# Mutating a minibinder against a bacterial glyoxalase-family protein

The target is a bacterial glyoxalase/fosfomycin resistance/dioxygenase domain-containing protein.

Target sequence: MARLSYVIKFVADMDRAVAFYSETFGFAVKMTSPFWSEVDTGETVLALHPASAENPAGSCQLGFNLDDLRGFYEAGKVTFTAPPKEQHGTLLARMLDCEGAQVSLSG

Starting binder sequence: SNYRIGRLDPGILLATFPYSVFTSEGHSVSPAMFRELQKVMEENGVKKVVVEFDNGELYLLRFKDGVYRFYPIETKEEAFQ

Predicted complex (target, then binder):
Amino acid sequence: MARLSYVIKFVADMDRAVAFYSETFGFAVKMTSPFWSEVDTGETVLALHPASAENPAGSCQLGFNLDDLRGFYEAGKVTFTAPPKEQHGTLLARMLDCEGAQVSLSG
Amino acid sequence: SNYRIGRLDPGILLATFPYSVFTSEGHSVSPAMFRELQKVMEENGVKKVVVEFDNGELYLLRFKDGVYRFYPIETKEEAFQ
């Protein structure tokens, strides 16, 4: 139904962050770029993304994969800040949690 | 989905995207786009793809030592090194 498939960590220096997590914990680096990097922690992907005013360095955003994102959206149970939009065969969206924090959704 | 695949060399593909794909995602290449390019690389047995946007920007996606790396390049010739 839903899985915590990734966590996005917003970082000031992409290369430093990739090195830190891979060296400190021995995680395998799967992908690096200036825009998005992925570190494999086993069950959940640690995704690294450049910080911004909206998402300052050190902050995180939880990422859930849903089997039926469209149906979840249509049920109207939560506030969406970005409605489902298809990208390369996958729907992507963003919602607010109970504290007003942004949460990333995929499905 | 709105991209073309060509070949620069038996070991190097060329993927051409509209720049709007890049800008619509906040000047980032989406995880889904990376997954699609990785699949294309595996299906074609290559470890390098030059990614060209229609504004002239070039990037190299390469797989080496178990890691995919994506970074800007200035010329397509850099992919041959």
């Amino acid at each position: 139904m839903a899985r915590l498939s990734y966590v996005i960590k917003f970082v000031a220096d992409m290369d430093r962050a990739v090195a830190f997590y891979s060296e400190t914990f021995g995680f395998a680096v799967k992908m690096t770029s200036p825009f998005w990097s992925e570190v494999d922690t086993g069950e959940t992907v640690l995704a690294l993304h450049p910080a911004s005013a909206e998402n300052p360095a050190g902050s995180c955003q939880l990422g859930f994969n849903l089997d039926d994102l469209r149906g979840f959206y249509e049920a109207g149970k939560v506030t969406f800040t970005a409605p489902p939009k298809e990208q390369h065969g996958t729907l992507l969206a963003r919602m607010l949690d109970c504290e007003g924090a942004q949460v990333s959704l995929s499905g | 989905s709105n991209y073309r695949i060509g070949r620069l060399d038996p070991g190097i593909l060329l993927a051409t995207f509209p720049y709007s794909v890049f800008t619509s995602e906040g000047h980032s290449v989406s995880p889904a786009m990376f997954r699609e390019l990785q699949k294309v690389m595996e299906e074609n047995g290559v470890k390098k793809v030059v990614v060209e946007f229609d504004n002239g920007e070039l990037y190299l996606l390469r797989f080496k030592d178990g890691v995919y790396r994506f970074y800007p390049i200035e010329t397509k010739e850099e992919a041959f090194q």

All structures here are computer models, and all effects on binding are predicted from them rather than measured.

## Variant 1: L14→I and R69→T

Binder residue L14, in strand 2, has no lasting contact with the target, and R69, in strand 5, only grazes target T32. Together the mutations are predicted to be neutral. I14 likewise makes no lasting contact and T69 still grazes T32, which suggests that neither side chain contributes much. The starting design remains the parent sequence, the best design so far and the basis of the next variant.

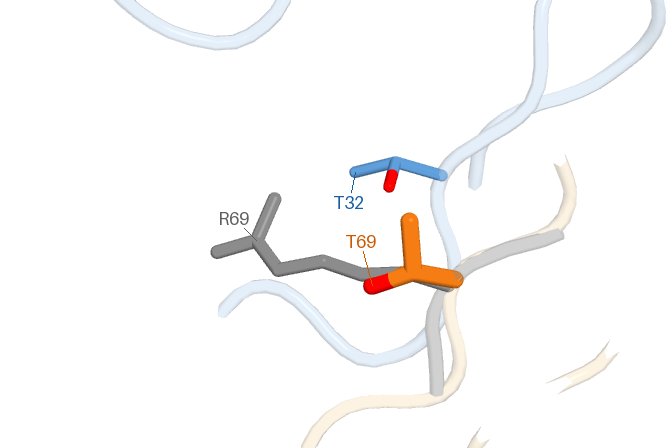
R69→T beside target T32, with the old side chain in gray, the new one in orange and the target residue in blue. Throughout, dashed lines are the polar contacts of just the one model drawn; only those that persist from model to model count as bonds in the text.

## Variant 2: P31→V

P31, in the binder's helix 2, rests against target W36. With valine here, predicted binding is essentially unchanged, and the parent sequence is kept. V31 meets the same tryptophan, so one small nonpolar side chain seems to serve about as well as another.

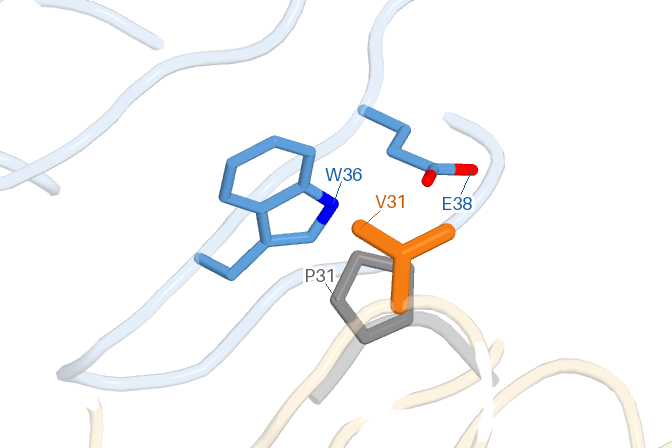
P31→V shown with target W36 and E38.

## Variant 3: P31→R and E36→L

Both mutations lie in binder helix 2, where P31 touches target W36 and E36 has no regular partner on the target. This variant is predicted to bind far more tightly and becomes the parent sequence.

The binder shifts its pose, with R31 lying against target Y6 and W36, and L36 against target H88. Arginine's long chain and flat, charged tip suit aromatic rings, while leucine offers histidine a nonpolar surface. Either may contribute, but this comparison cannot divide the credit.

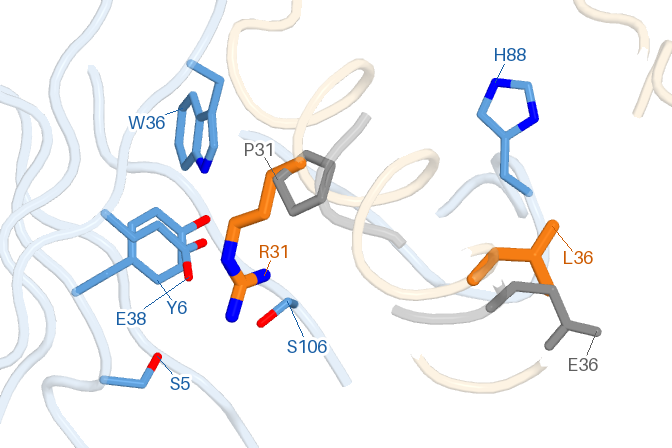
P31→R and E36→L among target residues including Y6, W36, E38 and H88.

## Variant 4: Y59→Q and R69→G

Y59, in binder strand 4, leans on target F35, while binder R69 lies at the fringe of target T32. The pair is predicted to be strongly deleterious and is dropped.

The model cannot place this binder reliably, so its contacts are unknown. Glutamine removes an aromatic partner for F35, and flexible glycine may destabilize strand 5. Either or both could be responsible.

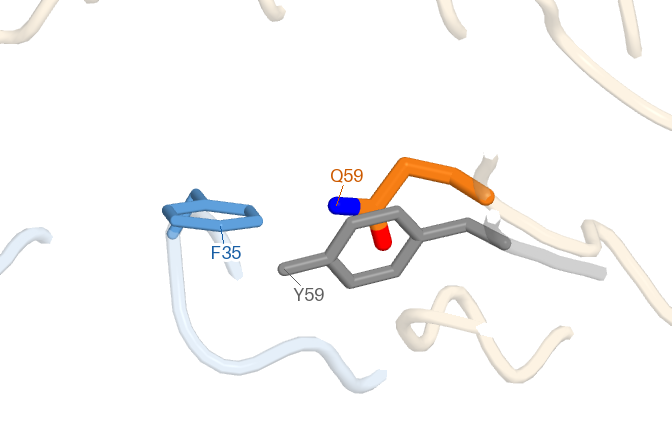
Y59→Q next to target F35.

## Variant 5: Y59→F

This mutation removes only the hydroxyl from binder Y59, the neighbor of target F35. The predicted effect is neutral, and tyrosine stays in the parent sequence. F59 keeps the contact with F35, and binder S1 now touches target H88. The hydroxyl appears dispensable when the ring remains.

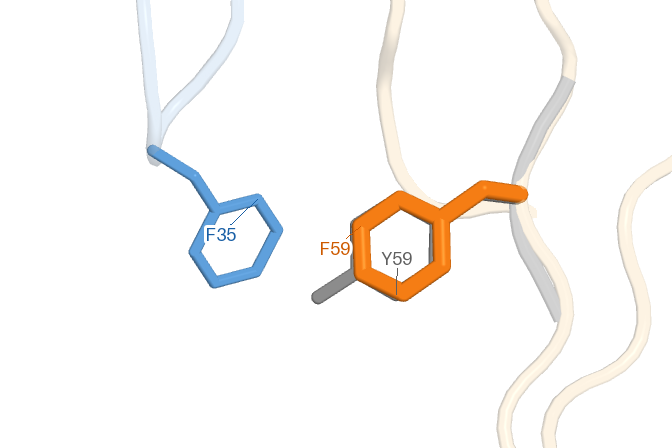
Y59→F next to target F35.

## Variant 6: R69→S

Binder R69, in marginal contact with target T32, now changes alone. The variant is predicted to bind about as tightly as the parent sequence and is not adopted. Serine's contact with T32 is just as slight. Since threonine is also tolerated, losing arginine's charge probably does not explain variant 4, though a backbone effect of glycine remains possible.

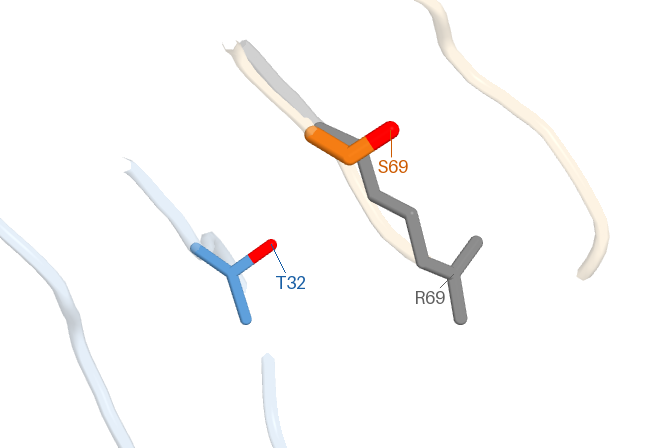
R69→S beside target T32.

## Variant 7: R31→L

Leucine replaces the binder arginine that lies against target Y6 and W36. Binding is predicted to weaken, so R31 stays.

L31 touches the same rings, so the contacts alone do not explain the loss. Arginine may offer a cation–π attraction, between its positive charge and an aromatic face, that leucine cannot. Because binder L36 is unchanged, this comparison shows that R31 matters in its own right.

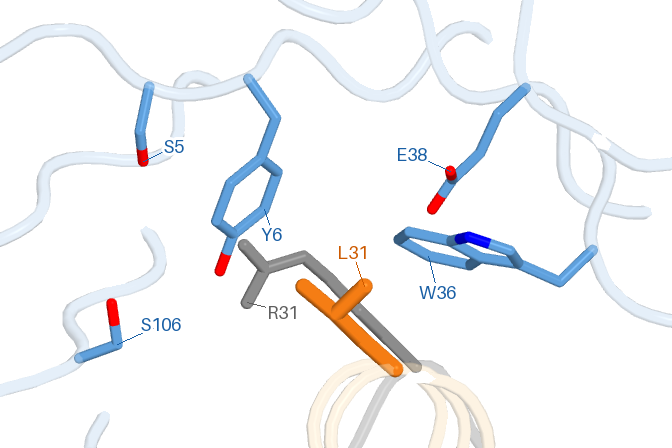
R31→L with target Y6, W36 and E38 among the surrounding residues.

## Variant 8: G26→N

G26, in the binder loop before helix 2, scarcely reaches target R94. Asparagine is predicted to be beneficial here, and N26 joins the parent sequence.

The new side chain settles against R94, probably filling space that glycine leaves empty. The salt bridge to target E38 also passes from binder R35 to R31, so the effect may not be purely local.

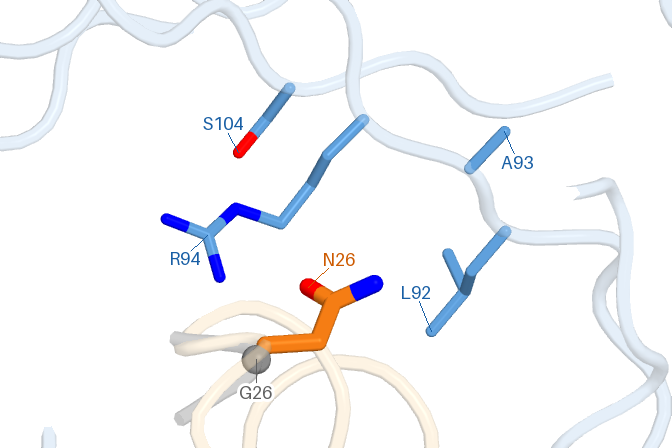
G26→N near target L92, A93, R94 and S104.

## Variant 9: F22→L

F22, in binder helix 1, contacts target F35. Exchanging it for leucine makes little difference to predicted binding, and the parent sequence stands. L22 maintains the contact, which suggests that nonpolar bulk is enough at this position, with or without a ring.

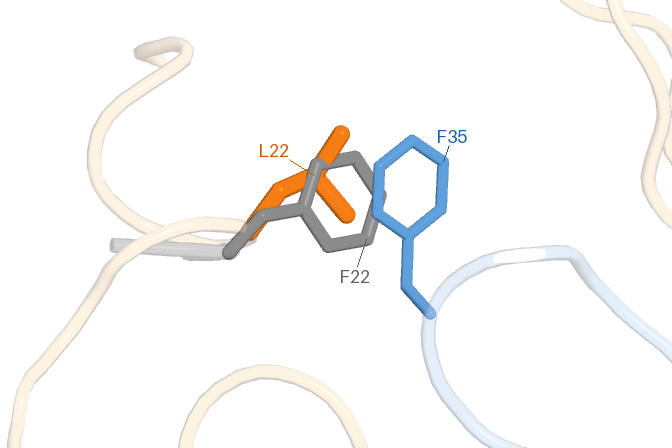
F22→L alongside target F35.

## Variant 10: F70→S

F70, in binder strand 5, forms a backbone hydrogen bond with target T32 and lies against target S33 and F35. The serine variant is predicted to bind more weakly and is set aside.

S70 keeps the backbone bond and the S33 contact but no longer reaches F35, the likely cause of the loss. Binder F34 and Y59 pick up target S33 and P34, respectively, and the bridge to target E38 returns to binder R35, evidently without making up the difference.

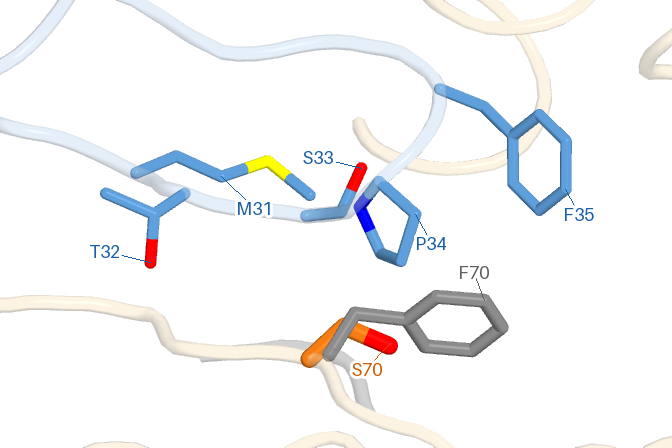
F70→S along the target segment from M31 to F35.

## Variant 11: H27→Y

Binder loop residue H27 sits against target F10 and H49. Tyrosine is predicted to be neutral and is not carried forward.

Y27 keeps both neighbors and hydrogen-bonds to target N55. Binder Y19 also meets target F35, and binder E25 forms a salt bridge with target R94. Why these additions bring no benefit is unclear, although exposed polar bonds often do little more than replace bonds to water.

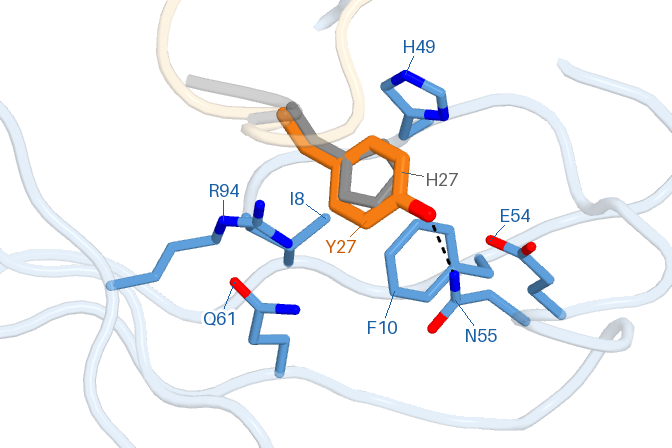
H27→Y among target residues including F10, H49 and N55.

## Variant 12: V21→Y and H27→Y

V21, in binder helix 1, touches target H88, and binder H27 adjoins target F10 and H49. Placing tyrosine at both positions is predicted to be deleterious, leaving the parent sequence as it is.

Y27 now extends to target I8 and W36 as well, still bonding to N55. Y21, however, leaves H88 and only brushes target Q87. Binder M33 also loses H88, and binder E25 approaches the like-charged target E54. Since H27→Y alone is neutral, V21→Y is the likelier cause, perhaps because its ring is too bulky.

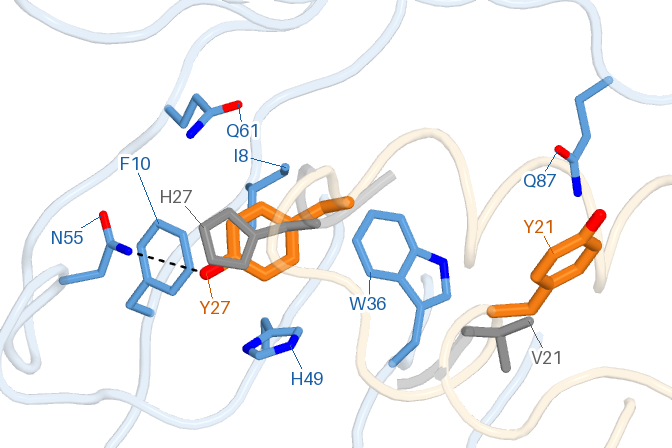
V21→Y and H27→Y with target residues including I8, F10, H49 and Q87.

## Variant 13: H27→P

Proline now replaces binder H27, next to target F10 and H49. This variant is predicted to bind more tightly and takes over as the parent sequence.

P27 retains those contacts and adds target I8, while the salt bridge to target E38 moves from binder R31 to R35. Tyrosine also reaches I8 in variant 12, so that contact may not be the whole explanation. Proline's compact ring may fit this largely nonpolar patch while stiffening the loop just before helix 2.

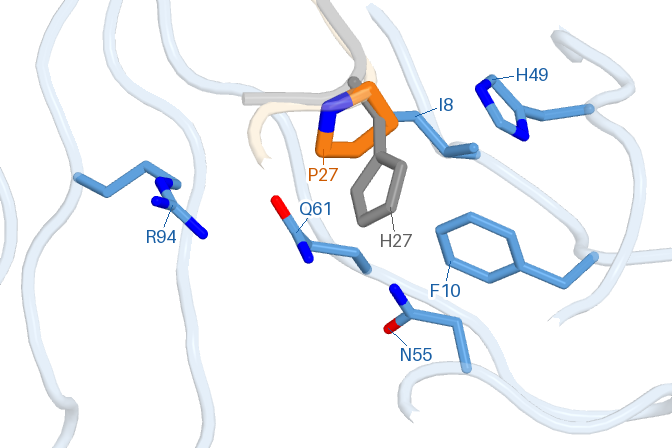
H27→P with target I8, F10 and H49 among its neighbors.

## Variant 14: V29→S

V29, in binder helix 2, rests on target Q87. The prediction for serine is neutral, so valine is retained. S29 hydrogen-bonds to Q87, but binder V21 and A32 lose touch with target H88. The polar gain and the packing losses may roughly cancel.

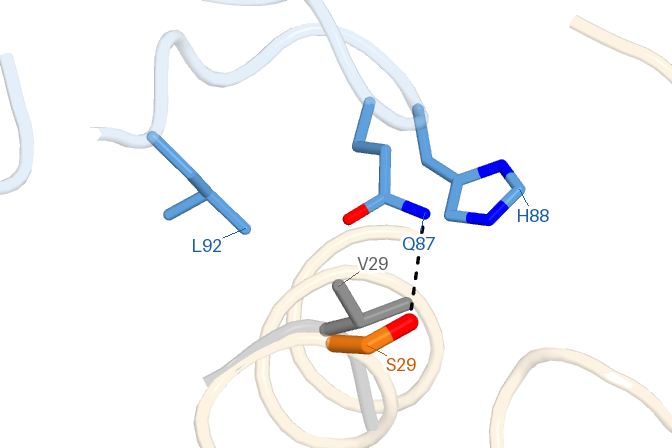
V29→S near target Q87, H88 and L92.

## Variant 15: Y68→V and F70→Y

In binder strand 5, Y68 pairs its backbone with target K30 and T32 and contacts M31. Binder F70 pairs with target T32 and contacts S33 and F35. The double mutant is predicted to bind far more weakly and is discarded.

All of these contacts persist, so they do not account for so large a loss. Elsewhere, binder Y3 leaves target H88 and binder S30 meets target W36. Valine may cover M31 less fully, or the new hydroxyl at position 70 may be costly to bury, but neither mutation is tested alone.

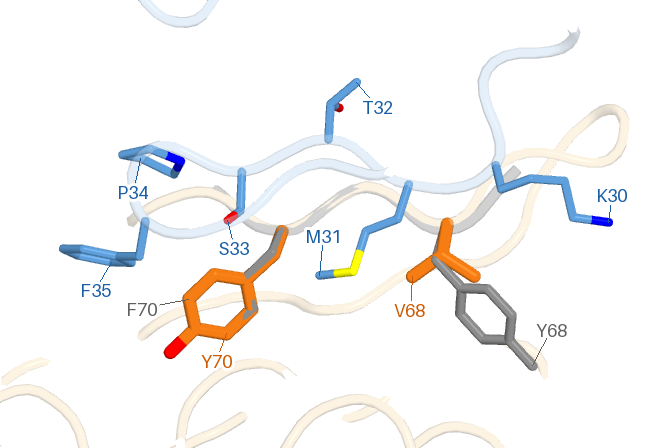
Y68→V and F70→Y along target residues K30 to F35.

## Variant 16: M33→H and V67→F

M33, in binder helix 2, lies against target H88, while V67, in strand 5, skims target V29, K30 and M31. In combination the mutations are predicted to be deleterious, and neither is kept.

H33 adds a hydrogen bond to H88, and F67 makes firmer contact with target V29 and K30. Yet binder S1, F17 and V21 all lose their hold on H88, and binder E25 nears target E54. Disruption around H88 may outweigh the gains, though it cannot be assigned to either mutation.

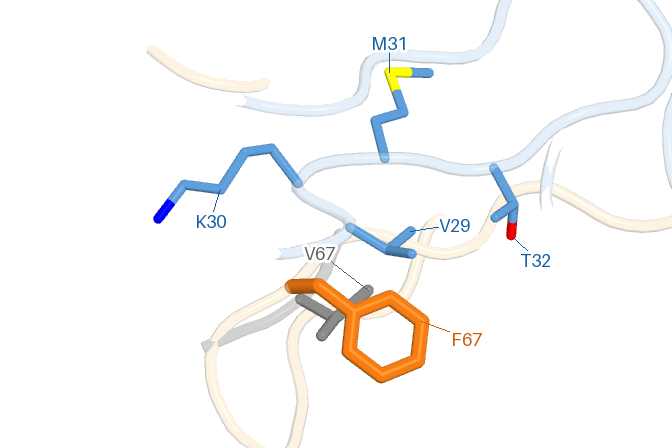
V67→F beside target V29, K30, M31 and T32.

## Variant 17: S1→Q and S28→T

The binder's terminal S1 hydrogen-bonds to the backbone of target H88. S28, in helix 2, bonds to target Y6 and S104 and touches L92. Predicted binding stays about the same, and both serines remain in the parent sequence.

Those hydrogen bonds disappear, with Q1 resting on target Q87 and T28 on target Y6. Binder V67 also closes on target V29. The new packing plausibly offsets the lost bonds.

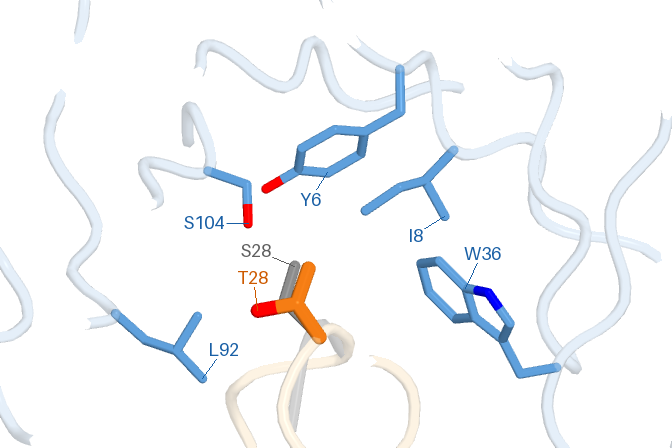
S28→T among target residues including Y6, L92 and S104.

## Variant 18: S30→L

S30, in binder helix 2, makes only glancing contact with target F35 and W36. Leucine is predicted to be neutral and is not taken up. L30 engages both rings more fully, but the salt bridge between binder R35 and target E38 is lost, possibly cancelling the benefit.

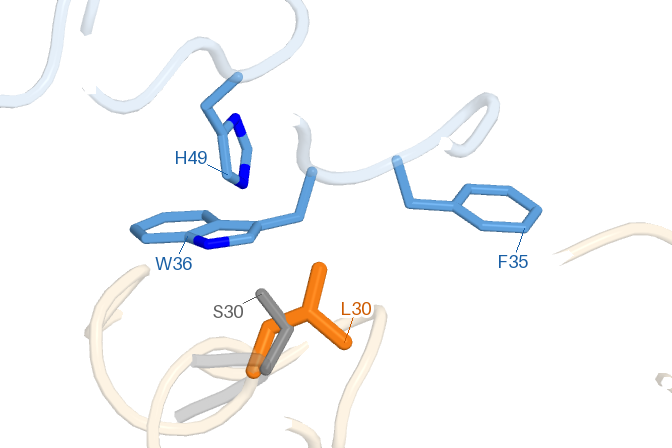
S30→L with target F35, W36 and H49.

## Variant 19: Y3→A and F34→V

Binder loop residue Y3 touches target H88, and F34, in helix 2, sits against target M31 and W36. With both side chains shortened, the binder is predicted to bind more weakly, so the parent sequence is unchanged.

A3 has no lasting target contact, whereas V34 keeps its neighbors and adds target F35. Binder S1 and V21 part from H88, binder N26 leaves target R94, and binder E25 approaches target E54. Looser packing around H88 is a plausible cause, but reduced bulk at position 34 could also contribute.

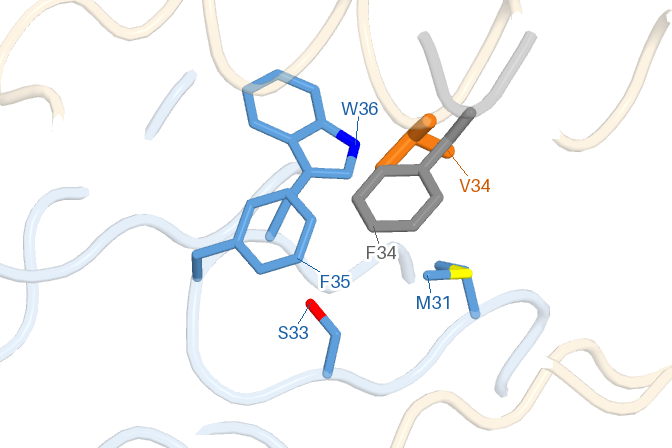
F34→V near target M31, S33, F35 and W36.

## The resulting design

The best design overall is variant 13, which carries G26→N, H27→P, P31→R and E36→L. It is predicted to bind far more tightly than the starting design, and its interface is modelled with confidence.

Final binder sequence: SNYRIGRLDPGILLATFPYSVFTSENPSVSRAMFRLLQKVMEENGVKKVVVEFDNGELYLLRFKDGVYRFYPIETKEEAFQ

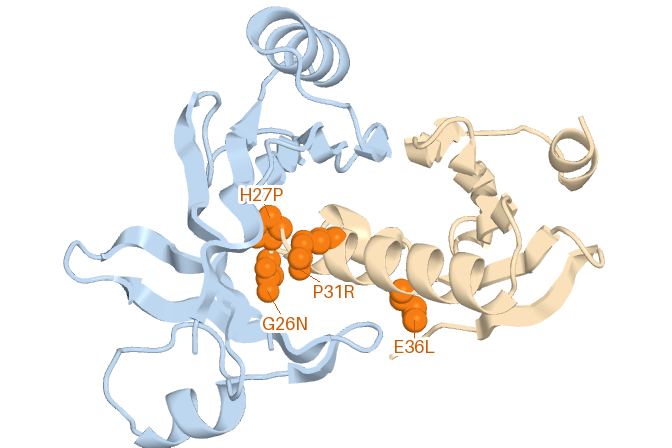
The final complex, with the target in pale blue, the binder in pale orange and the side chains that differ from the start as orange spheres.

## What this target wants from a binder

The predictions favor arginine at binder position 31, against target Y6 and W36, with F34 covering target M31 and W36 and a nearby arginine pairing with target E38. In the preceding loop they favor asparagine at 26, beside target R94, and proline at 27, against target I8, F10 and H49.

Target H88 is best served in these models by a largely nonpolar cradle of binder Y3, F17, V21, A32, M33 and L36. Binder strand 5 pairs its backbone with target K30 and T32, with tyrosine at 68 and phenylalanine at 70 the preferred combination among those tried. Around target F35, either tyrosine or phenylalanine serves at binder 59, and either phenylalanine or leucine at 22.

The predictions argue against leucine at 31, serine at 70 and probably a bulky ring at 21. They also disfavor combinations that disturb the H88 cradle and, most strongly, Y59→Q with R69→G or Y68→V with F70→Y. Extra contacts alone do not reliably improve predicted binding, so each mutation is best judged by its effect on the whole interface.